Designing a nanobody against the MTTase N-terminal domain

How can a binder cover nonpolar surface while also satisfying the charges and hydrogen-bonding groups around it? This site poses that problem, mixing aromatic and aliphatic side chains with acids, bases and exposed backbone. It lies on the MTTase N-terminal domain of tRNA-2-methylthio-N(6)-dimethylallyladenosine synthase from Chlorobium luteolum.

Target sequence: RRFYIQTFGCQMNEADSGIIARVLLDAGFRRADTEQDADVVLLNTCAVRENAVEKIAHLLEHLKGAKKRRKTLQVGVLGCVPQHQREEMFSRFPAIDFIAGPDSYRRLPSLIDDAAS

Starting nanobody: QWQLVESGGGLVQAGGSLRLSCTASGFTVSTAYMGWYRQTAGNEREWVALIDSGGSTRYADSVKGRFTISRDNAKNTVYLQMNSLKPEDTAVYYCTARRLRGGTPFGRNYWGQGTPVTVSS

Here is the predicted structure of the unmutated complex.
């Protein structure tokens, strides 16, 4: 399976994207060149910023349409998202399959497999 | 497998009330993230209400104070009590469920087939 990481916000999120990619590559995933080529799209956000949801909203609406045509496409939102914001995001964006914080990045391969079932 | 069946929709005058029911099979509603959406013709589904496994509830601003989501674990059923109905509440109402992982919604949404509600002026 191929993954695509879209990173939003600060340089710390760029470093986290490198760690996430390493974990997925070590588990046998491959990089996709574009979001359109991916089986798993990961939106790496900086949840500390109040408007993080708004920055990704446009892409989440696009991915909702993409999931109609690509039935196995999975969408994950990564970052330190507070519990109240997680519930709001799931309500507002049905395209989201999971939300995971940094404590779960090492378990992303199993998380992705479990979410697909 | 997870299945959801909505009922209780119908025609009601503005200012009236309806109670929608969503009966689940294949899982226990108290272990899932349950909710209601609604859809008008030509539009995307709009979130209305949710209830988590702990019983905490949240509502869209357009329905706060008028709608109440609740759960009856013995009947494995989630309800949406709709009071002070307005013509703009006219829609097909869908029950939805998600699995929980670590207390957080997880995986795909499961949807019922919907129950139509019409509010006449």
């Amino acid at each position: 399976r191929r993954f695509y990481i879209q990173t939003f916000g600060c340089q710390m999120n760029e470093a986290d994207s490198g760690i996430i990619a390493r974990v997925l590559l070590d588990a046998g995933f491959r990089r996709a060149d574009t979001e359109q080529d991916a089986d798993v799209v990961l939106l790496n956000t900086c949840a500390v910023r109040e408007n993080a949801v708004e920055k990704i909203a446009h892409l989440l609406e696009h991915l909702k349409g993409a999931k109609k045509r690509r039935k196995t496409l999975q969408v994950g939102v990564l970052g330190c998202v507070p519990q109240h914001q997680r519930e709001e995001m799931f309500s507002r964006f049905p395209a989201i399959d999971f939300i995971a914080g940094p404590d779960s990045y090492r378990r992303l391969p199993s998380l992705i497999d479990d979410a697909a079932s | 497998q997870w299945q959801l069946v909505e009922s209780g929709g119908g025609l009601v005058q503005a200012g009236g009330s309806l109670r929608l029911s969503c009966t689940a099979s294949g899982f226990t509603v108290s272990t899932a993230y349950m909710g209601w959406y609604r859809q008008t013709a030509g539009n995307e589904r709009e979130w209305v209400a949710l209830i988590d496994s702990g019983g905490s509830t949240r509502y869209a601003d357009s329905v706060k104070g008028r709608f109440t989501i609740s759960r009856d674990n013995a009947k494995n059923t989630v309800y949406l009590q709709m009071n002070s109905l307005k013509p703009e509440d006219t829609a097909v109402y869908y029950c939805t469920a998600r699995r929980l992982r670590g207390g957080t919604p997880f995986g795909r949404n499961y949807w019922g087939q919907g129950t139509p509600v019409t509010v006449s002026s």

The structures and binding effects described here may be plausible, but all are computed and none is measured. Numbering runs sequentially along each chain, not by an antibody scheme. Each mutant is made from and compared with the baseline, the best design so far, which is initially the starting nanobody.

Mutant 1. What is the effect of R to F at position 101, in the binder's CDR3 loop?

Prediction: The mutation is expected to reduce affinity. A flexible, positive side chain becomes a neutral ring, but neither design can be placed reliably on the target, so no contact explains the result.

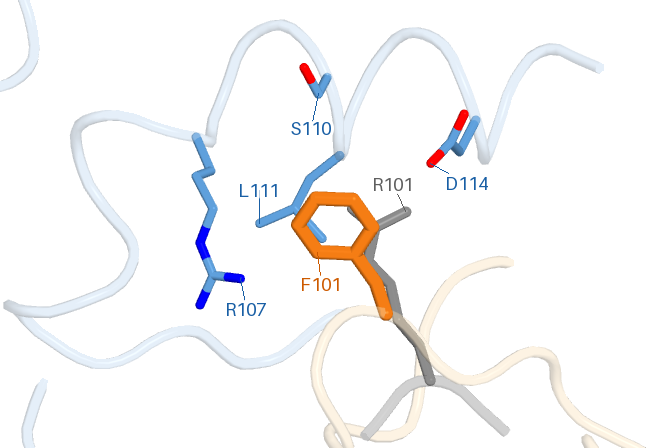
R to F at position 101, with the old side chain gray, the new one orange and target R107, S110, L111 and D114 blue. These views use one predicted model apiece and draw its polar contacts as dashes; the text counts only contacts that most of the models share.

Mutant 2. What about R to Y at position 101?

Prediction: This too is computed to be unfavorable. Again there is no dependable structure, though the two results suggest that a ring, with or without a hydroxyl, is a poor substitute for arginine's charge or flexibility.

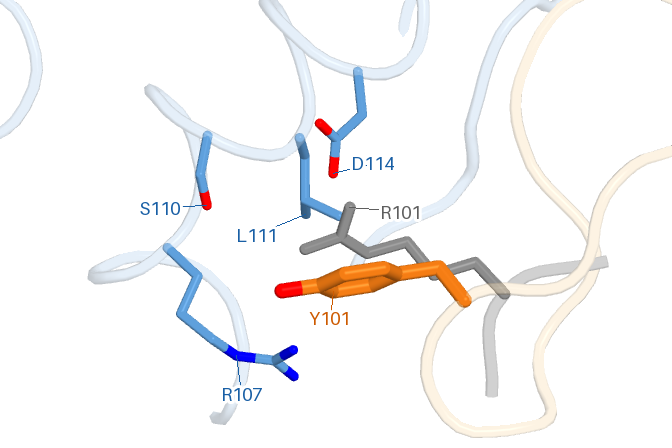
R to Y at position 101, with target R107, S110, L111 and D114.

Mutant 3. In CDR2, what follows from D to N at position 52?

Prediction: It is expected to enhance affinity, and this mutant becomes the baseline. The binder now takes a defined position, with its N52 grazing target E87. Asparagine keeps aspartate's size without its charge, so it plausibly relieves repulsion between two acids.

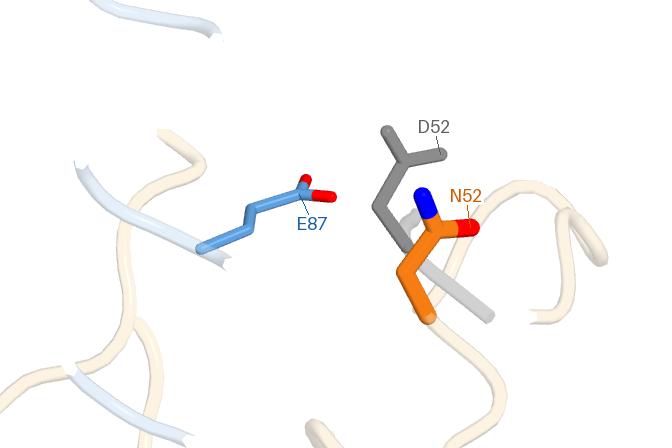
D to N at position 52, with target E87.

Mutant 4. How does CDR3 respond to T to I at position 104 with F to V at position 106?

Prediction: The pair is computed to be strongly unfavorable. In the baseline, T104 hydrogen-bonds to target Q83, and F106 rests against target F98, L111, D114 and A115. The mutant, whose placement is uncertain, gives up both a hydroxyl and a broad ring. Either loss could matter.

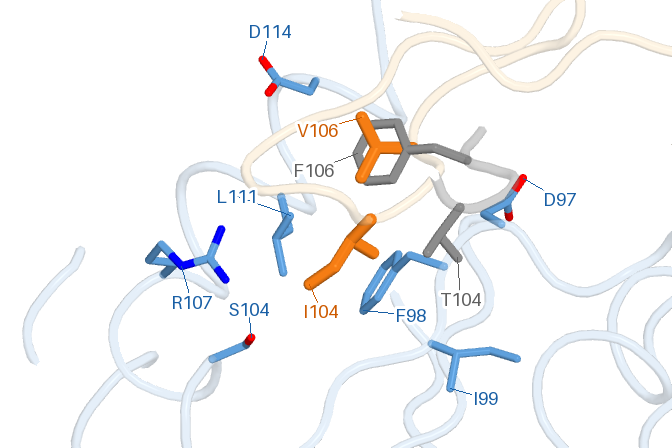
T to I at position 104 and F to V at position 106, with target F98, L111 and D114.

Mutant 5. What does R to S at position 99, also in CDR3, do?

Prediction: Reduced affinity is expected. Binder R99 donates a hydrogen bond to the backbone of target S117. Serine is probably too short to reach, although the mutant yields no reliable complex to inspect.

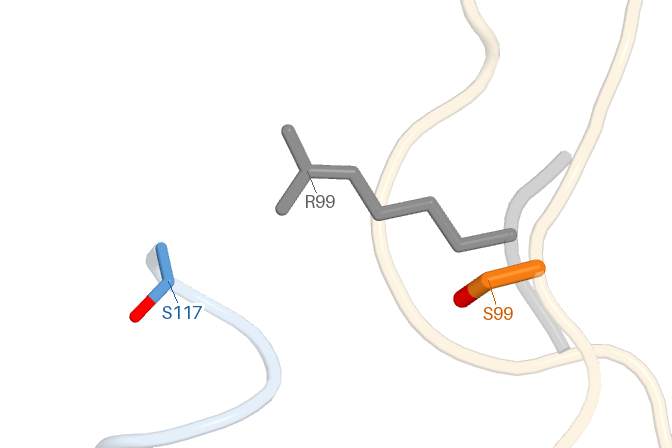
R to S at position 99, with target S117.

Mutant 6. What if Y to W at position 33, in CDR1, accompanies G to S at position 107, in CDR3?

Prediction: Together they are expected to reduce affinity greatly. Binder Y33 lies against target E87, and binder G107 makes a backbone-to-backbone hydrogen bond with target D97. Added bulk could disturb either contact, but the mutant's arrangement is unresolved and the effects cannot be separated.

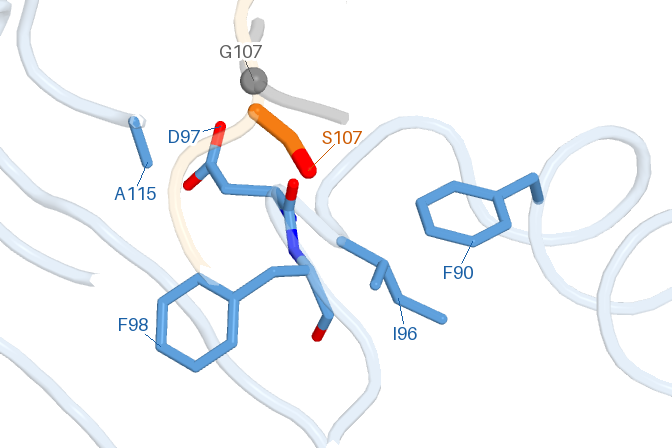
G to S at position 107, overlaid on the baseline pose, with target I96, D97 and F98.

Mutant 7. How does F to N at position 106 fare?

Prediction: It is computed to be highly unfavorable, and the binder has no clear placement. A small polar amide is probably ill suited to the largely nonpolar patch that the ring covers, around target F98, L111 and A115.

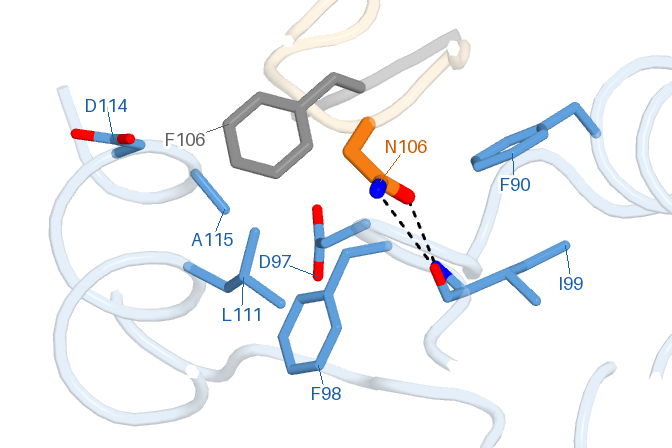
F to N at position 106, with target F98, L111, D114 and A115.

Mutant 8. One residue earlier, what comes of P to I at position 105?

Prediction: A large reduction in affinity is expected. Binder P105 sits against target F90, while isoleucine's contacts cannot be assigned. Both are nonpolar, so the difference may lie in how proline's ring restrains the loop.

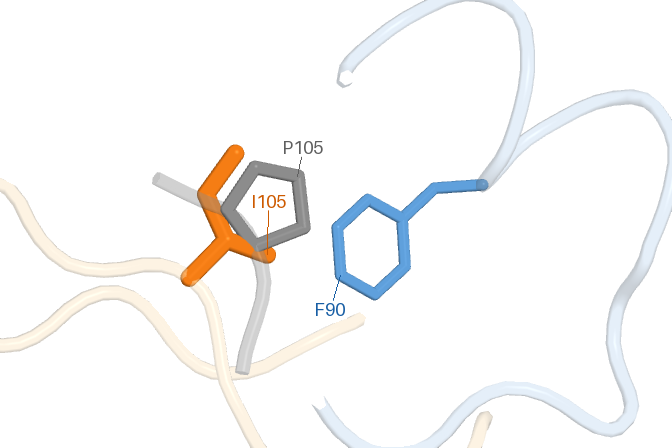
P to I at position 105, overlaid on the baseline pose, with target F90.

Mutant 9. At the end of CDR3, what does Y to L at position 110 bring?

Prediction: The change is computed to be unfavorable. Binder Y110 only brushes target S117, and the mutant's position is uncertain, so the contacts do not account for the cost.

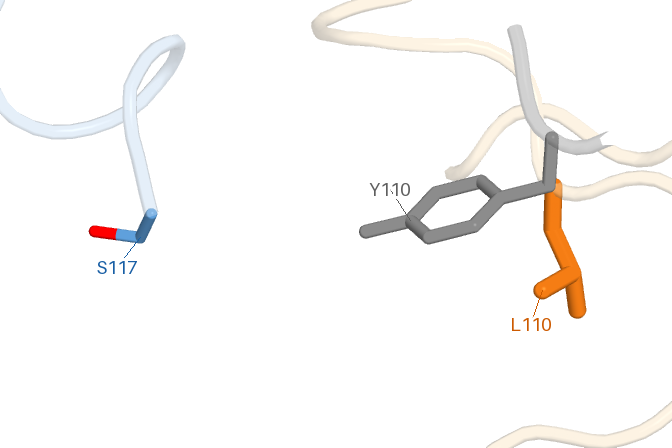
Y to L at position 110, with target S117.

Mutant 10. What happens with T to V at position 104?

Prediction: This is expected to reduce affinity sharply. Valine has nearly threonine's shape but lacks the hydroxyl that can hydrogen-bond to target Q83. The mutant has no trustworthy pose, but so close a substitution points to that hydroxyl as important.

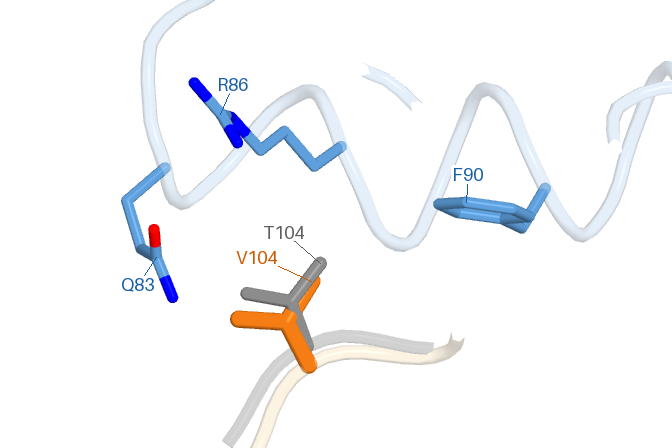
T to V at position 104, with target Q83, R86 and F90.

Mutant 11. What does F to V at position 106 do alone?

Prediction: It is computed to be very unfavorable, even without its partner from mutant 4. No clear complex emerges. Valine is nonpolar but probably too short to fill the space beside target L111 and A115.

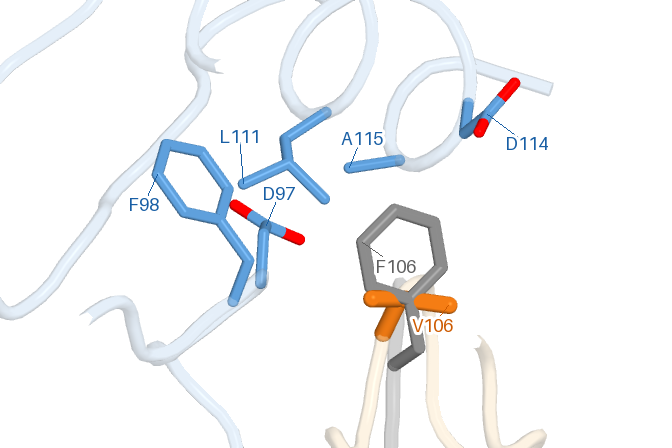
F to V at position 106, with target F98, L111, D114 and A115.

Mutant 12. Back in CDR2, how does L to S at position 50 compare?

Prediction: It is expected to enhance affinity greatly, and S50 joins N52 in the baseline. Leucine merely skims target E87 and S91, whereas serine hydrogen-bonds to that S91. Elsewhere, binder Y33 gains a hydrogen bond to target S91, binder R58 gains one to the backbone of target H84, and binder E44 meets target K64. Binder R99 loses its bond to target S117. The smaller, polar residue seems to let this face settle against the target.

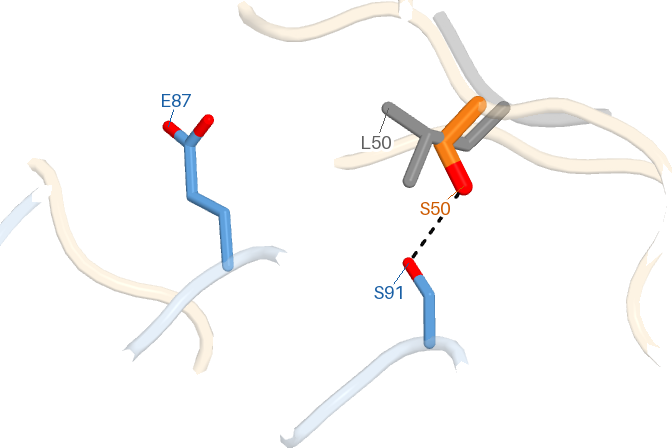
L to S at position 50, with target E87 and S91.

Mutant 13. On this baseline, what is the effect of P to I at position 105?

Prediction: Once more it is computed to be strongly unfavorable. The proline now touches target E87 as well as F90, and replacing it again leaves the binder's position undefined, consistent with a role in shaping the loop.

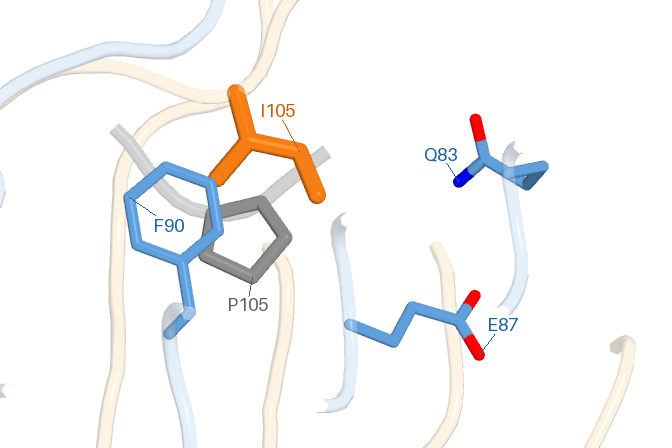
P to I at position 105, with target Q83, E87 and F90.

Mutant 14. What about N to I at position 109, in CDR3?

Prediction: Affinity is expected to stay about the same, and the baseline is kept. Either residue makes only glancing contact with target P94, so polarity here appears to matter little.

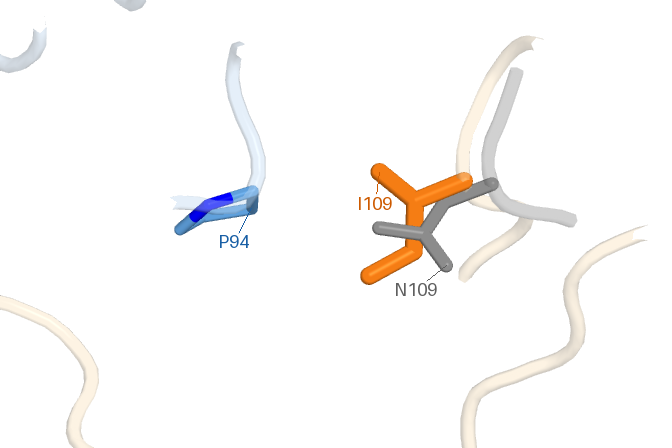
N to I at position 109, with target P94.

Mutant 15. What results from S to I at position 53, in CDR2, with G to I at position 107?

Prediction: The combination is expected to reduce affinity severely, and it has no reliable pose. Binder S53 has no persistent target contact, whereas G107 bonds to the backbone of target D97. Crowding there would also fit mutant 6, but neither mutant isolates the glycine.

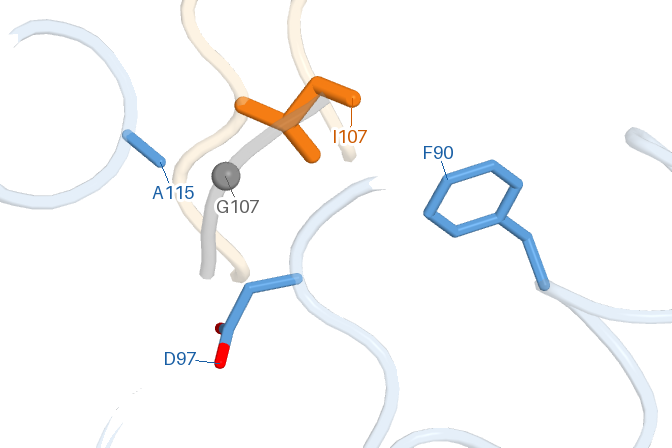
G to I at position 107, overlaid on the baseline pose, with target F90, D97 and A115.

Mutant 16. How does R to Q at position 101 fare?

Prediction: The computed effect is highly unfavorable. In this baseline, R101 lies along target L111 and forms a salt bridge with target D114. Glutamine's placement is unclear, but it cannot supply that charge, and neither can the phenylalanine or tyrosine tried earlier. This may explain all three results.

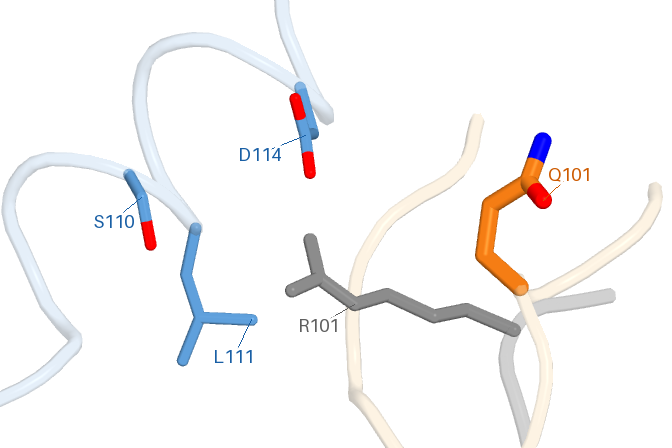
R to Q at position 101, overlaid on the baseline pose, with target S110, L111 and D114.

Mutant 17. What if T to S at position 104 is paired with P to E at position 105?

Prediction: Greatly reduced affinity is expected, with no well-defined complex. Binder T104 bonds to target Q83 and leans on target R86, while binder P105 contacts target E87 and F90. Serine keeps the hydroxyl but drops a methyl, and glutamate removes the ring and could repel target E87. Both may contribute.

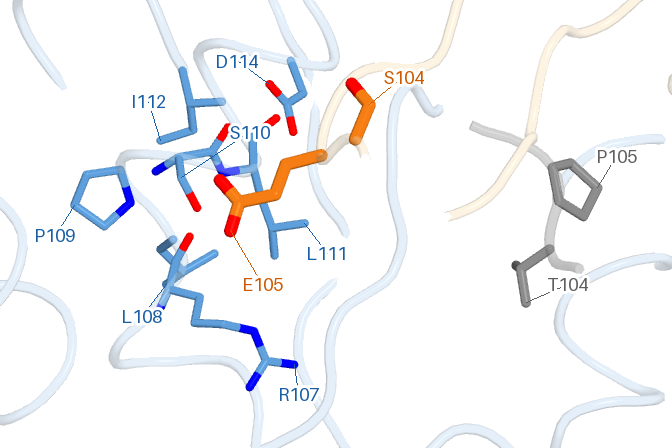
T to S at position 104 and P to E at position 105, overlaid on the baseline pose, with target R107, S110, L111 and D114.

Mutant 18. What follows from Y to F at position 33 with F to I at position 106?

Prediction: The pair is computed to be favorable, and both mutations enter the baseline. Binder F33 stays against target E87 but gives up the hydrogen bond to target S91. Binder I106 loses target F98 yet keeps target L111, D114 and A115, perhaps because it reaches farther than valine.

The rest of CDR3 adjusts. Binder R99 gains a salt bridge with target D114, binder R101 nears the like charge of target R107, and binder T104 and P105 stop packing against target R86 and E87, respectively. Neither mutation can be credited alone.

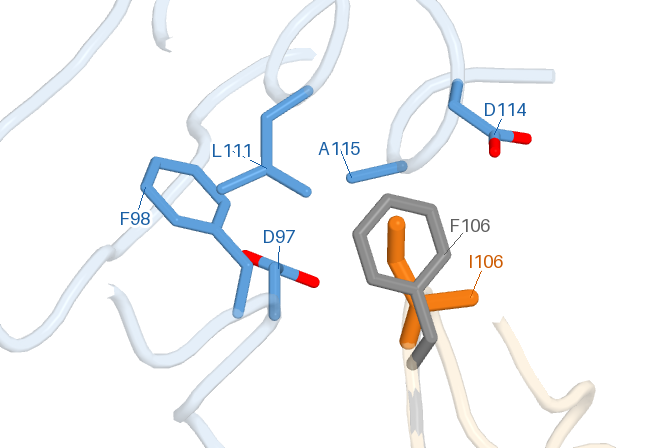
F to I at position 106, with target F98, L111, D114 and A115.

Mutant 19. What comes of R to T at position 58, in CDR2, with R to W at position 98, in CDR3?

Prediction: This is expected to reduce affinity greatly. Binder R58 packs against and hydrogen-bonds to target H84 and forms a salt bridge with target E87, while threonine makes no lasting contact. Binder R98 touches target F90 and bonds to the backbone of target P94 and I96. Tryptophan keeps target F90 and spreads over target I96 through I99, but loses those bonds.

The binder also shifts. Its P105 and I106 find new contacts, while its S50 loses the bond to target S91 and its N52 leaves target E87. The added packing apparently cannot repay the lost polar contacts, though each mutation's share is unknown.

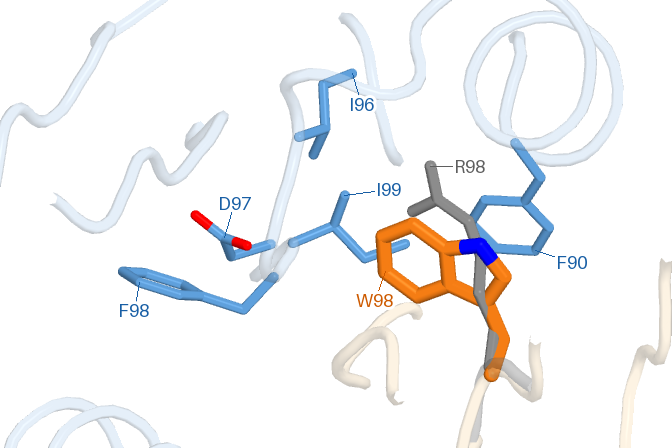
R to W at position 98, with the baseline binder overlaid on the new pose, and target F90, I96, D97, F98 and I99.

The best design overall is mutant 18, which is expected to enhance affinity greatly over the start. It carries Y to F at position 33, L to S at position 50, D to N at position 52 and F to I at position 106.

Final nanobody: QWQLVESGGGLVQAGGSLRLSCTASGFTVSTAFMGWYRQTAGNEREWVASINSGGSTRYADSVKGRFTISRDNAKNTVYLQMNSLKPEDTAVYYCTARRLRGGTPIGRNYWGQGTPVTVSS

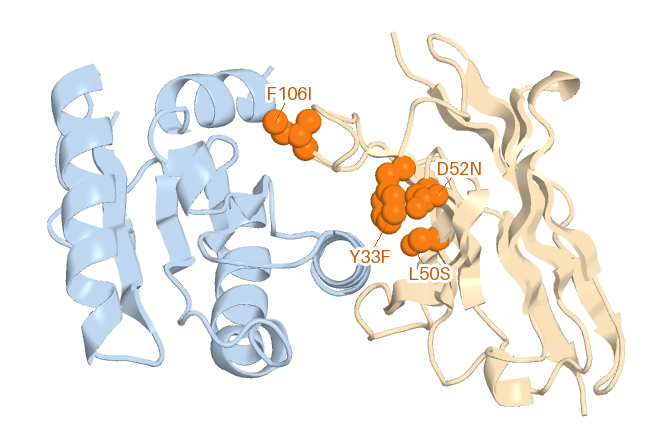
The final complex, with the target pale blue, the binder pale orange and side chains that differ from the start as orange spheres.

For this target, the predictions favor a CDR3 that combines nonpolar packing with specific polar contacts. That means arginine at 98 for the target backbone, arginines at 99 and 101 for target D114, threonine at 104, and proline at 105 against target F90. Position 106 calls for a nonpolar side chain larger than valine beside target L111 and A115, and position 107 probably for glycine against target D97.

Outside CDR3, they favor an aromatic ring at 33, a neutral amide at 52 and probably arginine at 58, all around target E87, with a small hydroxyl-bearing residue at 50 for target S91. They argue against placing an acid near target E87, putting nonpolar bulk at 50, replacing the binder's Y110 with leucine, or trading interface arginines for neutral residues.